User: Which surface of this target does the nanobody cover? The target is a DUF6894 family protein from Sphingomonas, possibly a single domain of it.

Target: MPRYRLHLRNEHIDSPDQEGVDLPDLHAARAMAVAGIRDVLAHEVQKGAIDLRGHVDITDDSGGVLETIQFRNAALVIGDSRPQSD

Starting nanobody: QVQLQESGGGSVQAGGSLTLSCAASGYTSRISAYGWFRQAPGKENEGVAAISAYFPITTYADSVKGRFTISRDNAKDTVYLRMNSLKPEDTAIYYCASNRRLSSRREDMDYWGQGTQVTVSS

Predicted structure:
């Protein structure tokens, strides 16, 4: 199985993945990354905040970035009328 | 600052079970991984199990695989170590630790609990 690393970063968490995880393919790594972001958001919402800044970099074991997943793209936001930055 | 408080230690006969808890407080959203470590008299501190705070990633020492299970409940900021089929060799002080990195290594842990004694008698 290929080994992936999931590096999570936002204003409060700077979590380089020094272990990695063996997964069948990039699709599985992407699903895990999205689930992890949603867990971060859920944990923070219980403490009264929604902070969509941040991302996960999915890399191979040599450090090559395969995909970057933004927090704001891991969940559908409904009912927010504030302007977005590009 | 993160504070960690272990509980659930005690004495049990060989073959028995215990569940340890580790309650985290403070800036818990900064925790990326939890670990359980143990130290028996006359032995080095060794890693037992580790879990990612947000990803379904766990690691176990070979000596405890199939007997111990680490789990977490982020809503309670709590990590658990369920220990089954306990042996006298499992007797140790068990420590909870956490870090800001996704790492199971003792050297990477940022915060440590005070420890809880587990004693397994034959």

Model: It covers one face of a target helix running from about Met32 to Lys47, the neighboring strand residues Leu6 and Leu8, and a largely polar loop that includes Ser15 through Glu19. Numbering is sequential along each chain, with no antibody scheme applied. All the structures and outcomes here come from models and have not been checked by experiment. Each round compares one mutation with the parent, the best design so far.

User: What happens in the first round, with leucine 102 to glycine in CDR3?

Model: Predicted affinity is higher, and this design becomes the parent. Leu102 packs against target Asp17 and forms backbone hydrogen bonds with Pro16 and Gln18, whereas glycine only grazes Ser15 and Pro16. Binder Ser32 also loses its hydrogen bond to target Ser15. The contacts don't explain the gain, though a greasy leucine may suit this polar loop poorly.

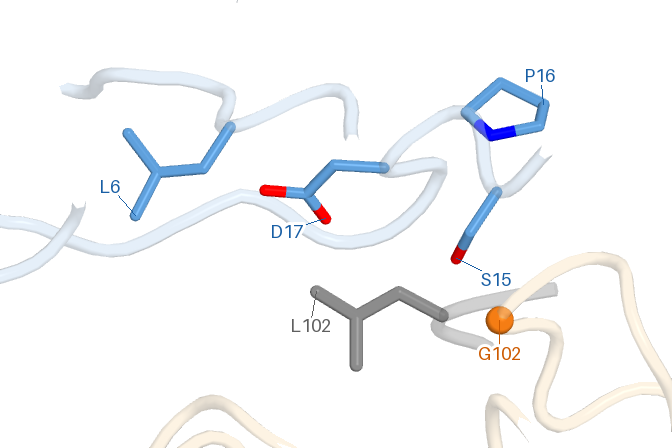
Leucine 102 to glycine near target Ser15, Pro16 and Asp17, with the old side chain gray, the new one orange and target residues blue. Only one of the repeated predictions is pictured each time, with dashes for its possible hydrogen bonds; a bond that most other predictions lack is treated as absent in the text.

User: And serine 29 to tyrosine, in CDR1?

Model: This lowers predicted affinity, so serine stays. Ser29 packs against and hydrogen-bonds to target Glu44. Tyrosine keeps the packing but bonds to Asp51 instead, while binder Tyr54 loses its packing against target Asp39. The large ring may nudge the binder out of place.

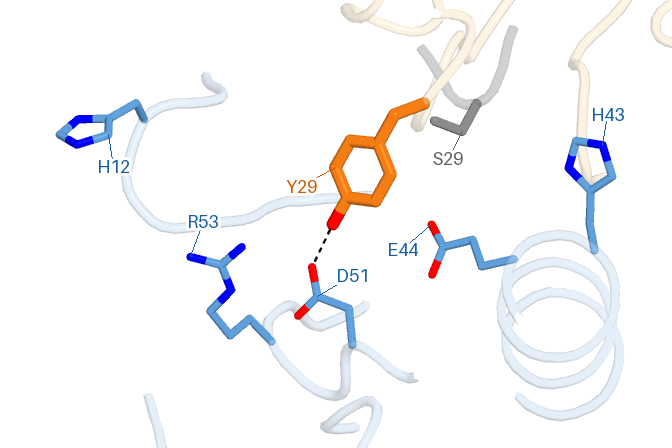
Serine 29 to tyrosine, with target His43, Glu44 and Asp51.

User: What about tyrosine 54 to lysine, in CDR2?

Model: Predicted affinity is far lower, and the parent is unchanged. Tyr54 lies against Asp39, Val40 and His43 on the target helix and hydrogen-bonds to His43. With lysine, no reliable binding arrangement emerges. A flexible, charged chain is probably a poor substitute for that broad ring.

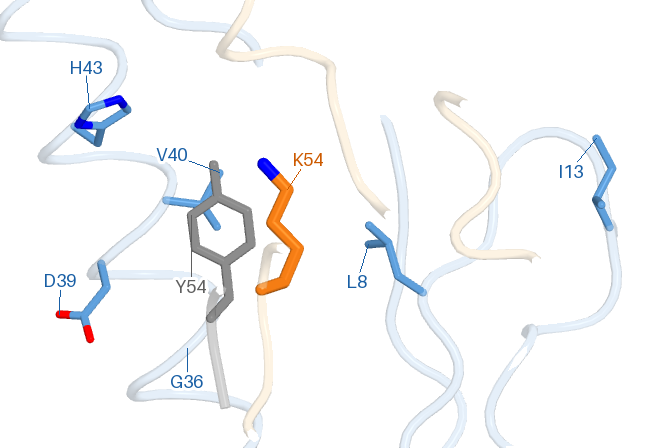
Tyrosine 54 to lysine, with target Asp39, Val40 and His43.

User: How does tyrosine 54 to leucine compare with the parent?

Model: Its predicted affinity is lower, so tyrosine remains. The binder again cannot be placed with confidence. Leucine is hydrophobic but has neither the flat ring nor the hydroxyl, which suggests that hydrophobicity alone is not enough against this helix.

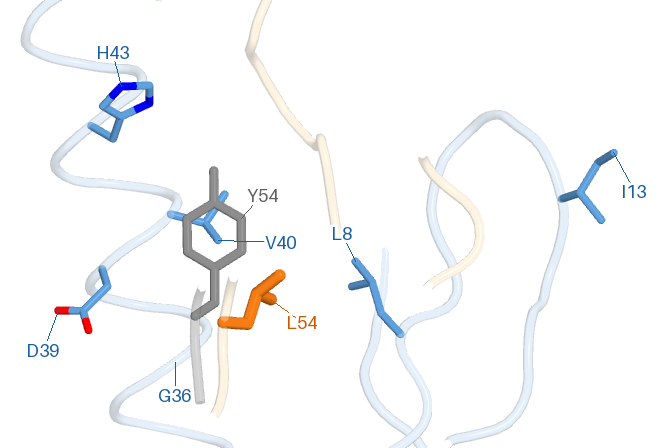
Tyrosine 54 to leucine beside target Asp39, Val40 and His43.

User: What does serine 29 to leucine do?

Model: It gives far higher predicted affinity and joins Gly102 in the new parent. Serine engages only target Glu44, but leucine packs against His12, His43, Glu44 and Lys47, spanning loop and helix. Even charged residues offer nonpolar stems to lean on. Binder Tyr27 also gains a hydrogen bond to target His12, Arg100 gains one to that residue's backbone, and Ser32 packs against target Ile13. Leucine seems to seat the whole of CDR1 more snugly.

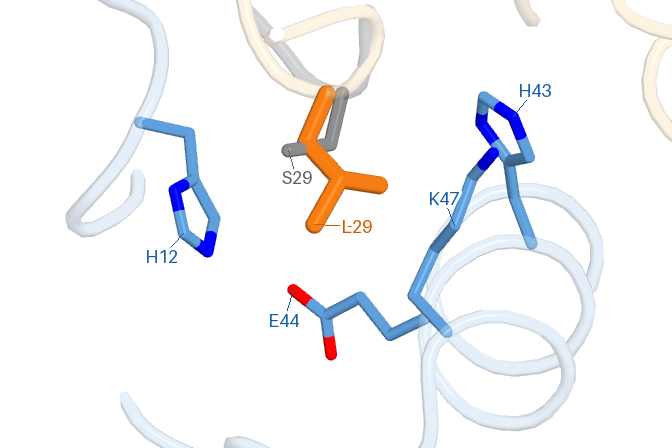
Serine 29 to leucine among target His12, His43, Glu44 and Lys47.

User: What follows from arginine 101 to tyrosine, in CDR3?

Model: Predicted affinity ends up far lower, and arginine is kept. Both side chains only brush the target loop around Ser15 and Pro16, so their own contacts explain little. Elsewhere, binder Ser32 trades target Ile13 for a hydrogen bond to Ser15, while binder Asn74 and Arg100 lose their hydrogen bonds to target His43 and His12. The effect may be indirect.

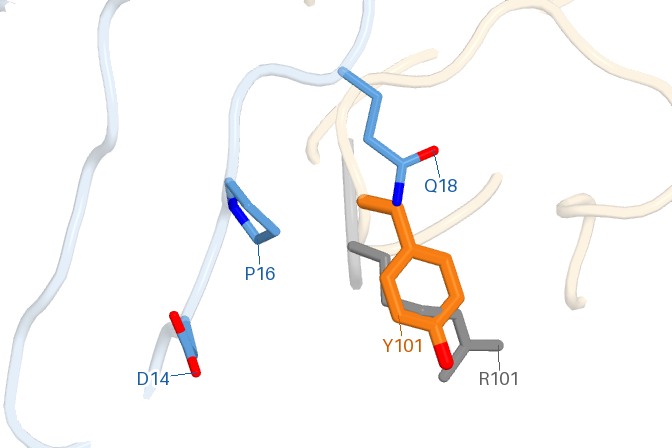
Arginine 101 to tyrosine near target Asp14, Pro16 and Gln18.

User: And arginine 105 to tryptophan, further along CDR3?

Model: Predicted affinity is about the same, so the parent stands. Arg105 merely skims target Gln18, and tryptophan finds no lasting contact. Binder Arg100 loses its bond to the backbone of target His12 at no evident cost. Position 105 appears peripheral.

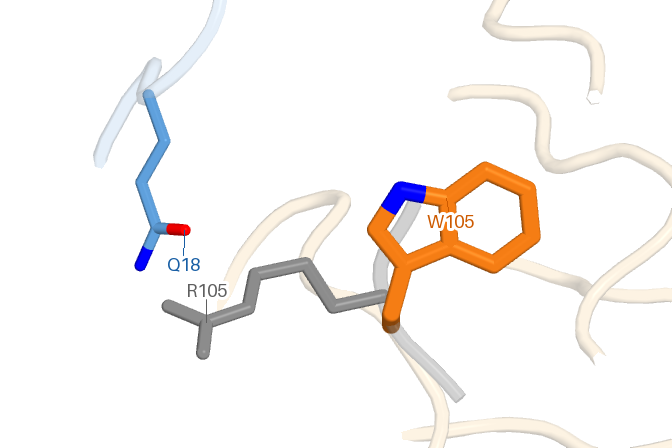
Arginine 105 to tryptophan, with target Gln18.

User: How does tyrosine 54 to lysine fare now that the parent has Leu29?

Model: Predicted affinity is again far lower, and the mutation is dropped. Tyrosine now packs against target Ile13 as well as the helix, while lysine packs only against Ser15. Binder Tyr27 and Leu29 let go of target His12, and Leu29 also leaves Lys47. New contacts from binder Ser32 and Gly102 to the target loop evidently don't compensate.

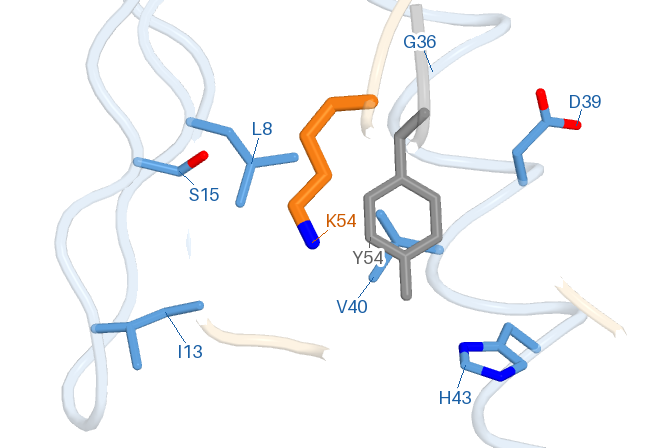
Tyrosine 54 to lysine, with target Ile13, Ser15, Asp39, Val40 and His43.

User: What about leucine 29 to phenylalanine?

Model: The result is far lower predicted affinity, so leucine stays. Phenylalanine keeps target Glu44 and Lys47 and adds Ala49, but loses His12 and His43. The binder shifts, its Arg30 reaching target Val40 and Glu44 while Tyr27 leaves His12, and Ser32 and Tyr54 leave Ile13. Together with the tyrosine result, this suggests the site fits a branched aliphatic side chain better than a ring.

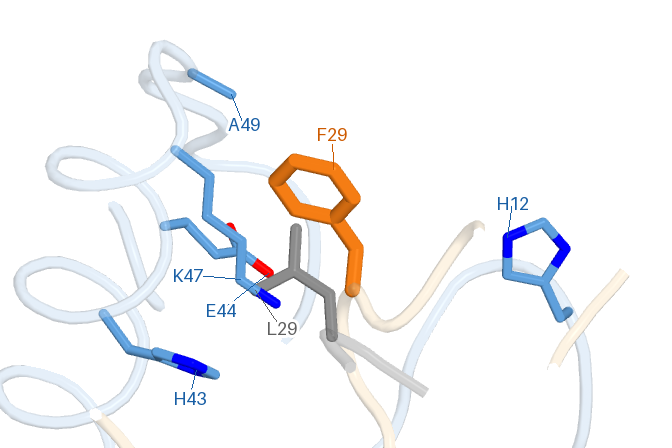
Leucine 29 to phenylalanine among target His12, His43, Glu44, Lys47 and Ala49.

User: And next door, threonine 28 to isoleucine?

Model: Predicted affinity falls far below that of the parent, which is retained. Thr28 lightly touches target His43 and Lys47, and isoleucine holds no stable contact. Binder Leu29 loses target His12 and His43, and Ser32 loses Ile13, although Arg30 gains a salt bridge to Glu44. The small polar threonine may help position its neighbors.

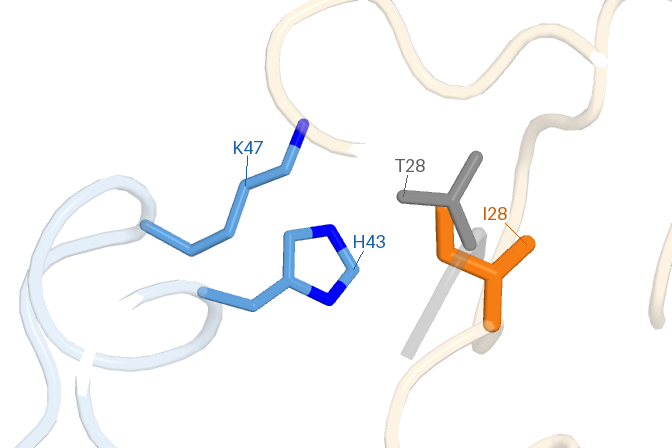
Threonine 28 to isoleucine near target His43 and Lys47.

User: What does serine 32 to aspartate do in CDR1?

Model: It leaves predicted affinity far lower and is not carried forward. Serine packs against target Ile13, whereas aspartate packs against and hydrogen-bonds to Ser15. Binder Arg30 gains target Ile13, Val40 and Glu44, but Tyr27 and Leu29 lose His12, and Tyr54 loses Ile13. A negative charge may be unwelcome beside a hydrophobic residue in an already acidic loop.

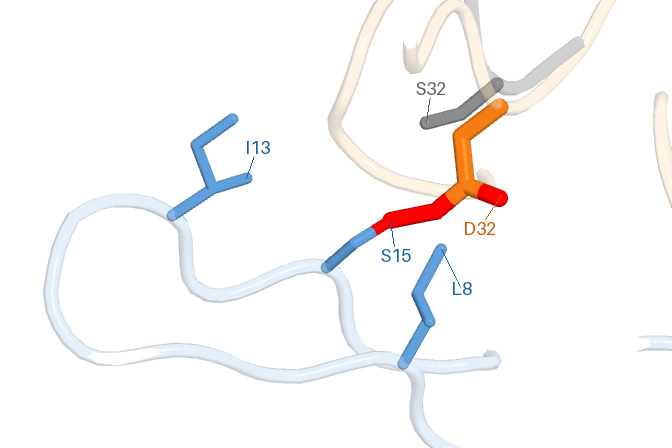
Serine 32 to aspartate, with target Leu8, Ile13 and Ser15.

User: How about arginine 101 to serine?

Model: Far lower predicted affinity results, so Arg101 remains. Arginine only grazes target Asp14, Ser15 and Pro16, yet with serine the modelled placement becomes uncertain. Since tyrosine also costs heavily here, arginine may support the shape of CDR3 or complement the acidic loop, though the contacts establish neither.

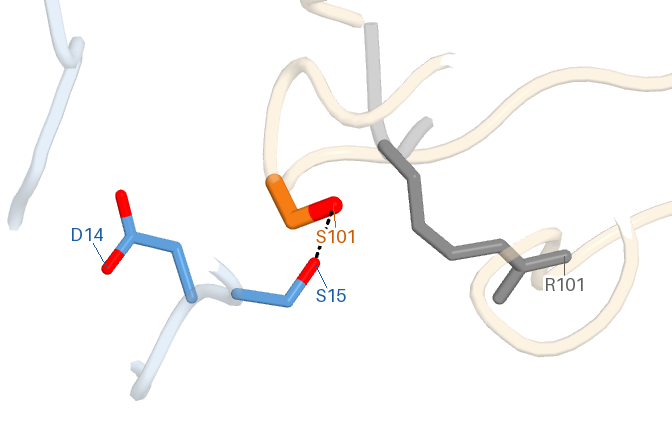
Arginine 101 to serine near target Asp14 and Ser15.

User: What happens with tyrosine 54 to phenylalanine?

Model: Predicted affinity is far lower, and the parent keeps tyrosine. Only the hydroxyl is removed, yet no dependable arrangement on the target remains. Tyrosine's hydrogen bond to target His43 therefore probably matters alongside its packing, an inference that also fits lysine and leucine.

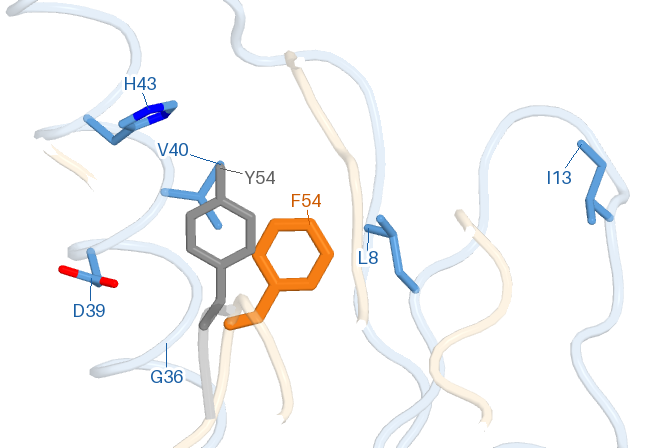
Tyrosine 54 to phenylalanine beside target Ile13, Asp39, Val40 and His43.

User: And glycine 102 to arginine?

Model: Predicted affinity is higher, making this the new parent. Glycine hardly meets the target loop. Arginine packs against Asp17 and forms a salt bridge with it, hydrogen-bonds to the Gly20 backbone, and uses its own backbone to bond with Ser15, Pro16 and Gln18. Binder Tyr54 and Ile57 add packing on the target helix and Ser32 moves from Ile13 to Ser15, while Thr59 and Arg100 each lose a contact. The original leucine also bonds to Pro16 and Gln18, so the complementary charge is a likely advantage.

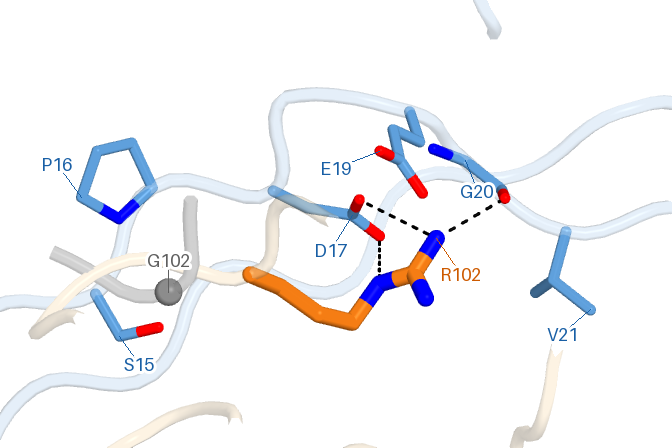
Glycine 102 to arginine, with target Ser15, Pro16, Asp17 and Gly20.

User: What about phenylalanine 55 to methionine, in CDR2?

Model: Here predicted affinity is lower, so phenylalanine stays. Both pack against target Leu6, Leu8, Met32, Ala33, Gly36 and Val56. Binder Arg102 gains a salt bridge to target Glu19, and Arg30 loses a hydrogen bond to the His12 backbone. The contacts give no clear reason, but a rigid ring may fill this hydrophobic pocket better.

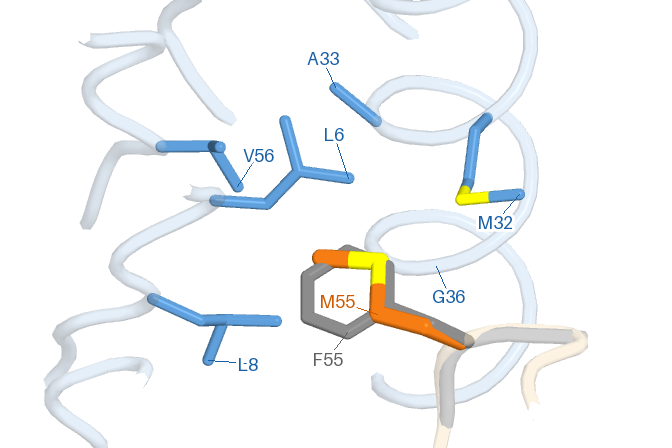
Phenylalanine 55 to methionine among target Leu6, Leu8, Met32, Ala33, Gly36 and Val56.

User: What does serine 104 to glutamate do in CDR3?

Model: Predicted affinity is essentially unchanged, and serine is retained. Glutamate keeps the backbone hydrogen bond to target Glu19 but replaces the side-chain bond with packing, bringing two negative charges close. Binder Arg102 gains packing against Glu19, and Thr28 loses a hydrogen bond to target Lys47. These changes may roughly cancel.

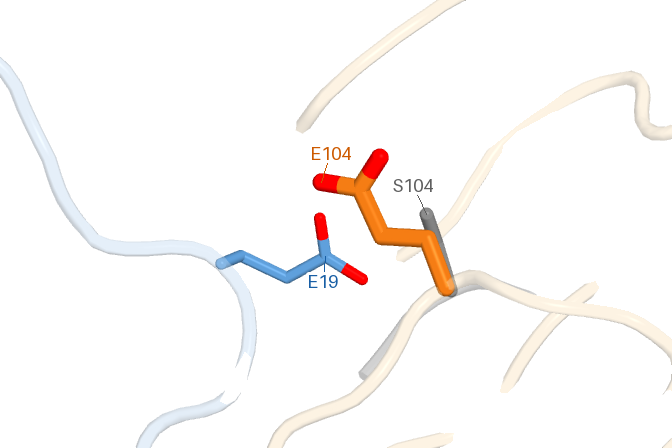
Serine 104 to glutamate beside target Glu19.

User: Which design is best overall?

Model: The one carrying serine 29 to leucine and leucine 102 to arginine, the latter reached through glycine. Its predicted affinity is far higher than the starting nanobody's, and its interface is modelled with confidence.

Final nanobody: QVQLQESGGGSVQAGGSLTLSCAASGYTLRISAYGWFRQAPGKENEGVAAISAYFPITTYADSVKGRFTISRDNAKDTVYLRMNSLKPEDTAIYYCASNRRRSSRREDMDYWGQGTQVTVSS

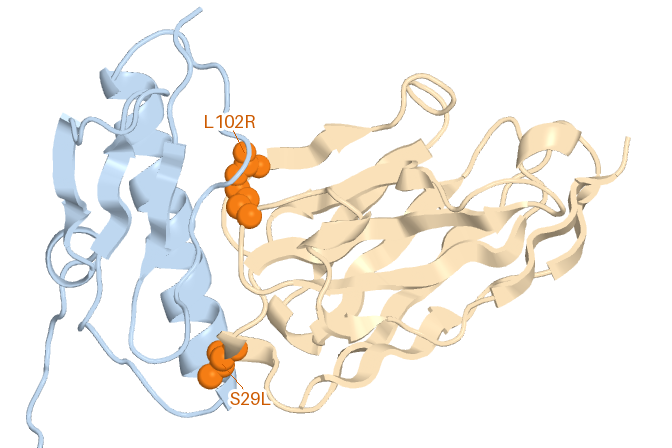
The final complex, with the target pale blue, the binder pale orange and side chains that differ from the start as orange spheres.

User: So what does this target want from a binder?

Model: The predictions favor an aromatic pair in CDR2: Tyr54, with ring and hydroxyl against the target helix around His43, and Phe55 in the hydrophobic pocket between helix and strands. In CDR1 they favor aliphatic Leu29 bridging target His12 and the helix, with small, uncharged polar residues at 28 and 32. In CDR3 they favor arginine at 102, pairing with target Asp17, and at 101, despite its modest contacts. Binder positions 104 and 105 tolerate the one mutation tried at each.

They argue against rings at binder position 29, isoleucine at 28, aspartate at 32, methionine at 55, and all the replacements tried for Tyr54 or Arg101. A new hydrogen bond or salt bridge does not seem to repay the loss of packing around target His12, Ile13 and His43.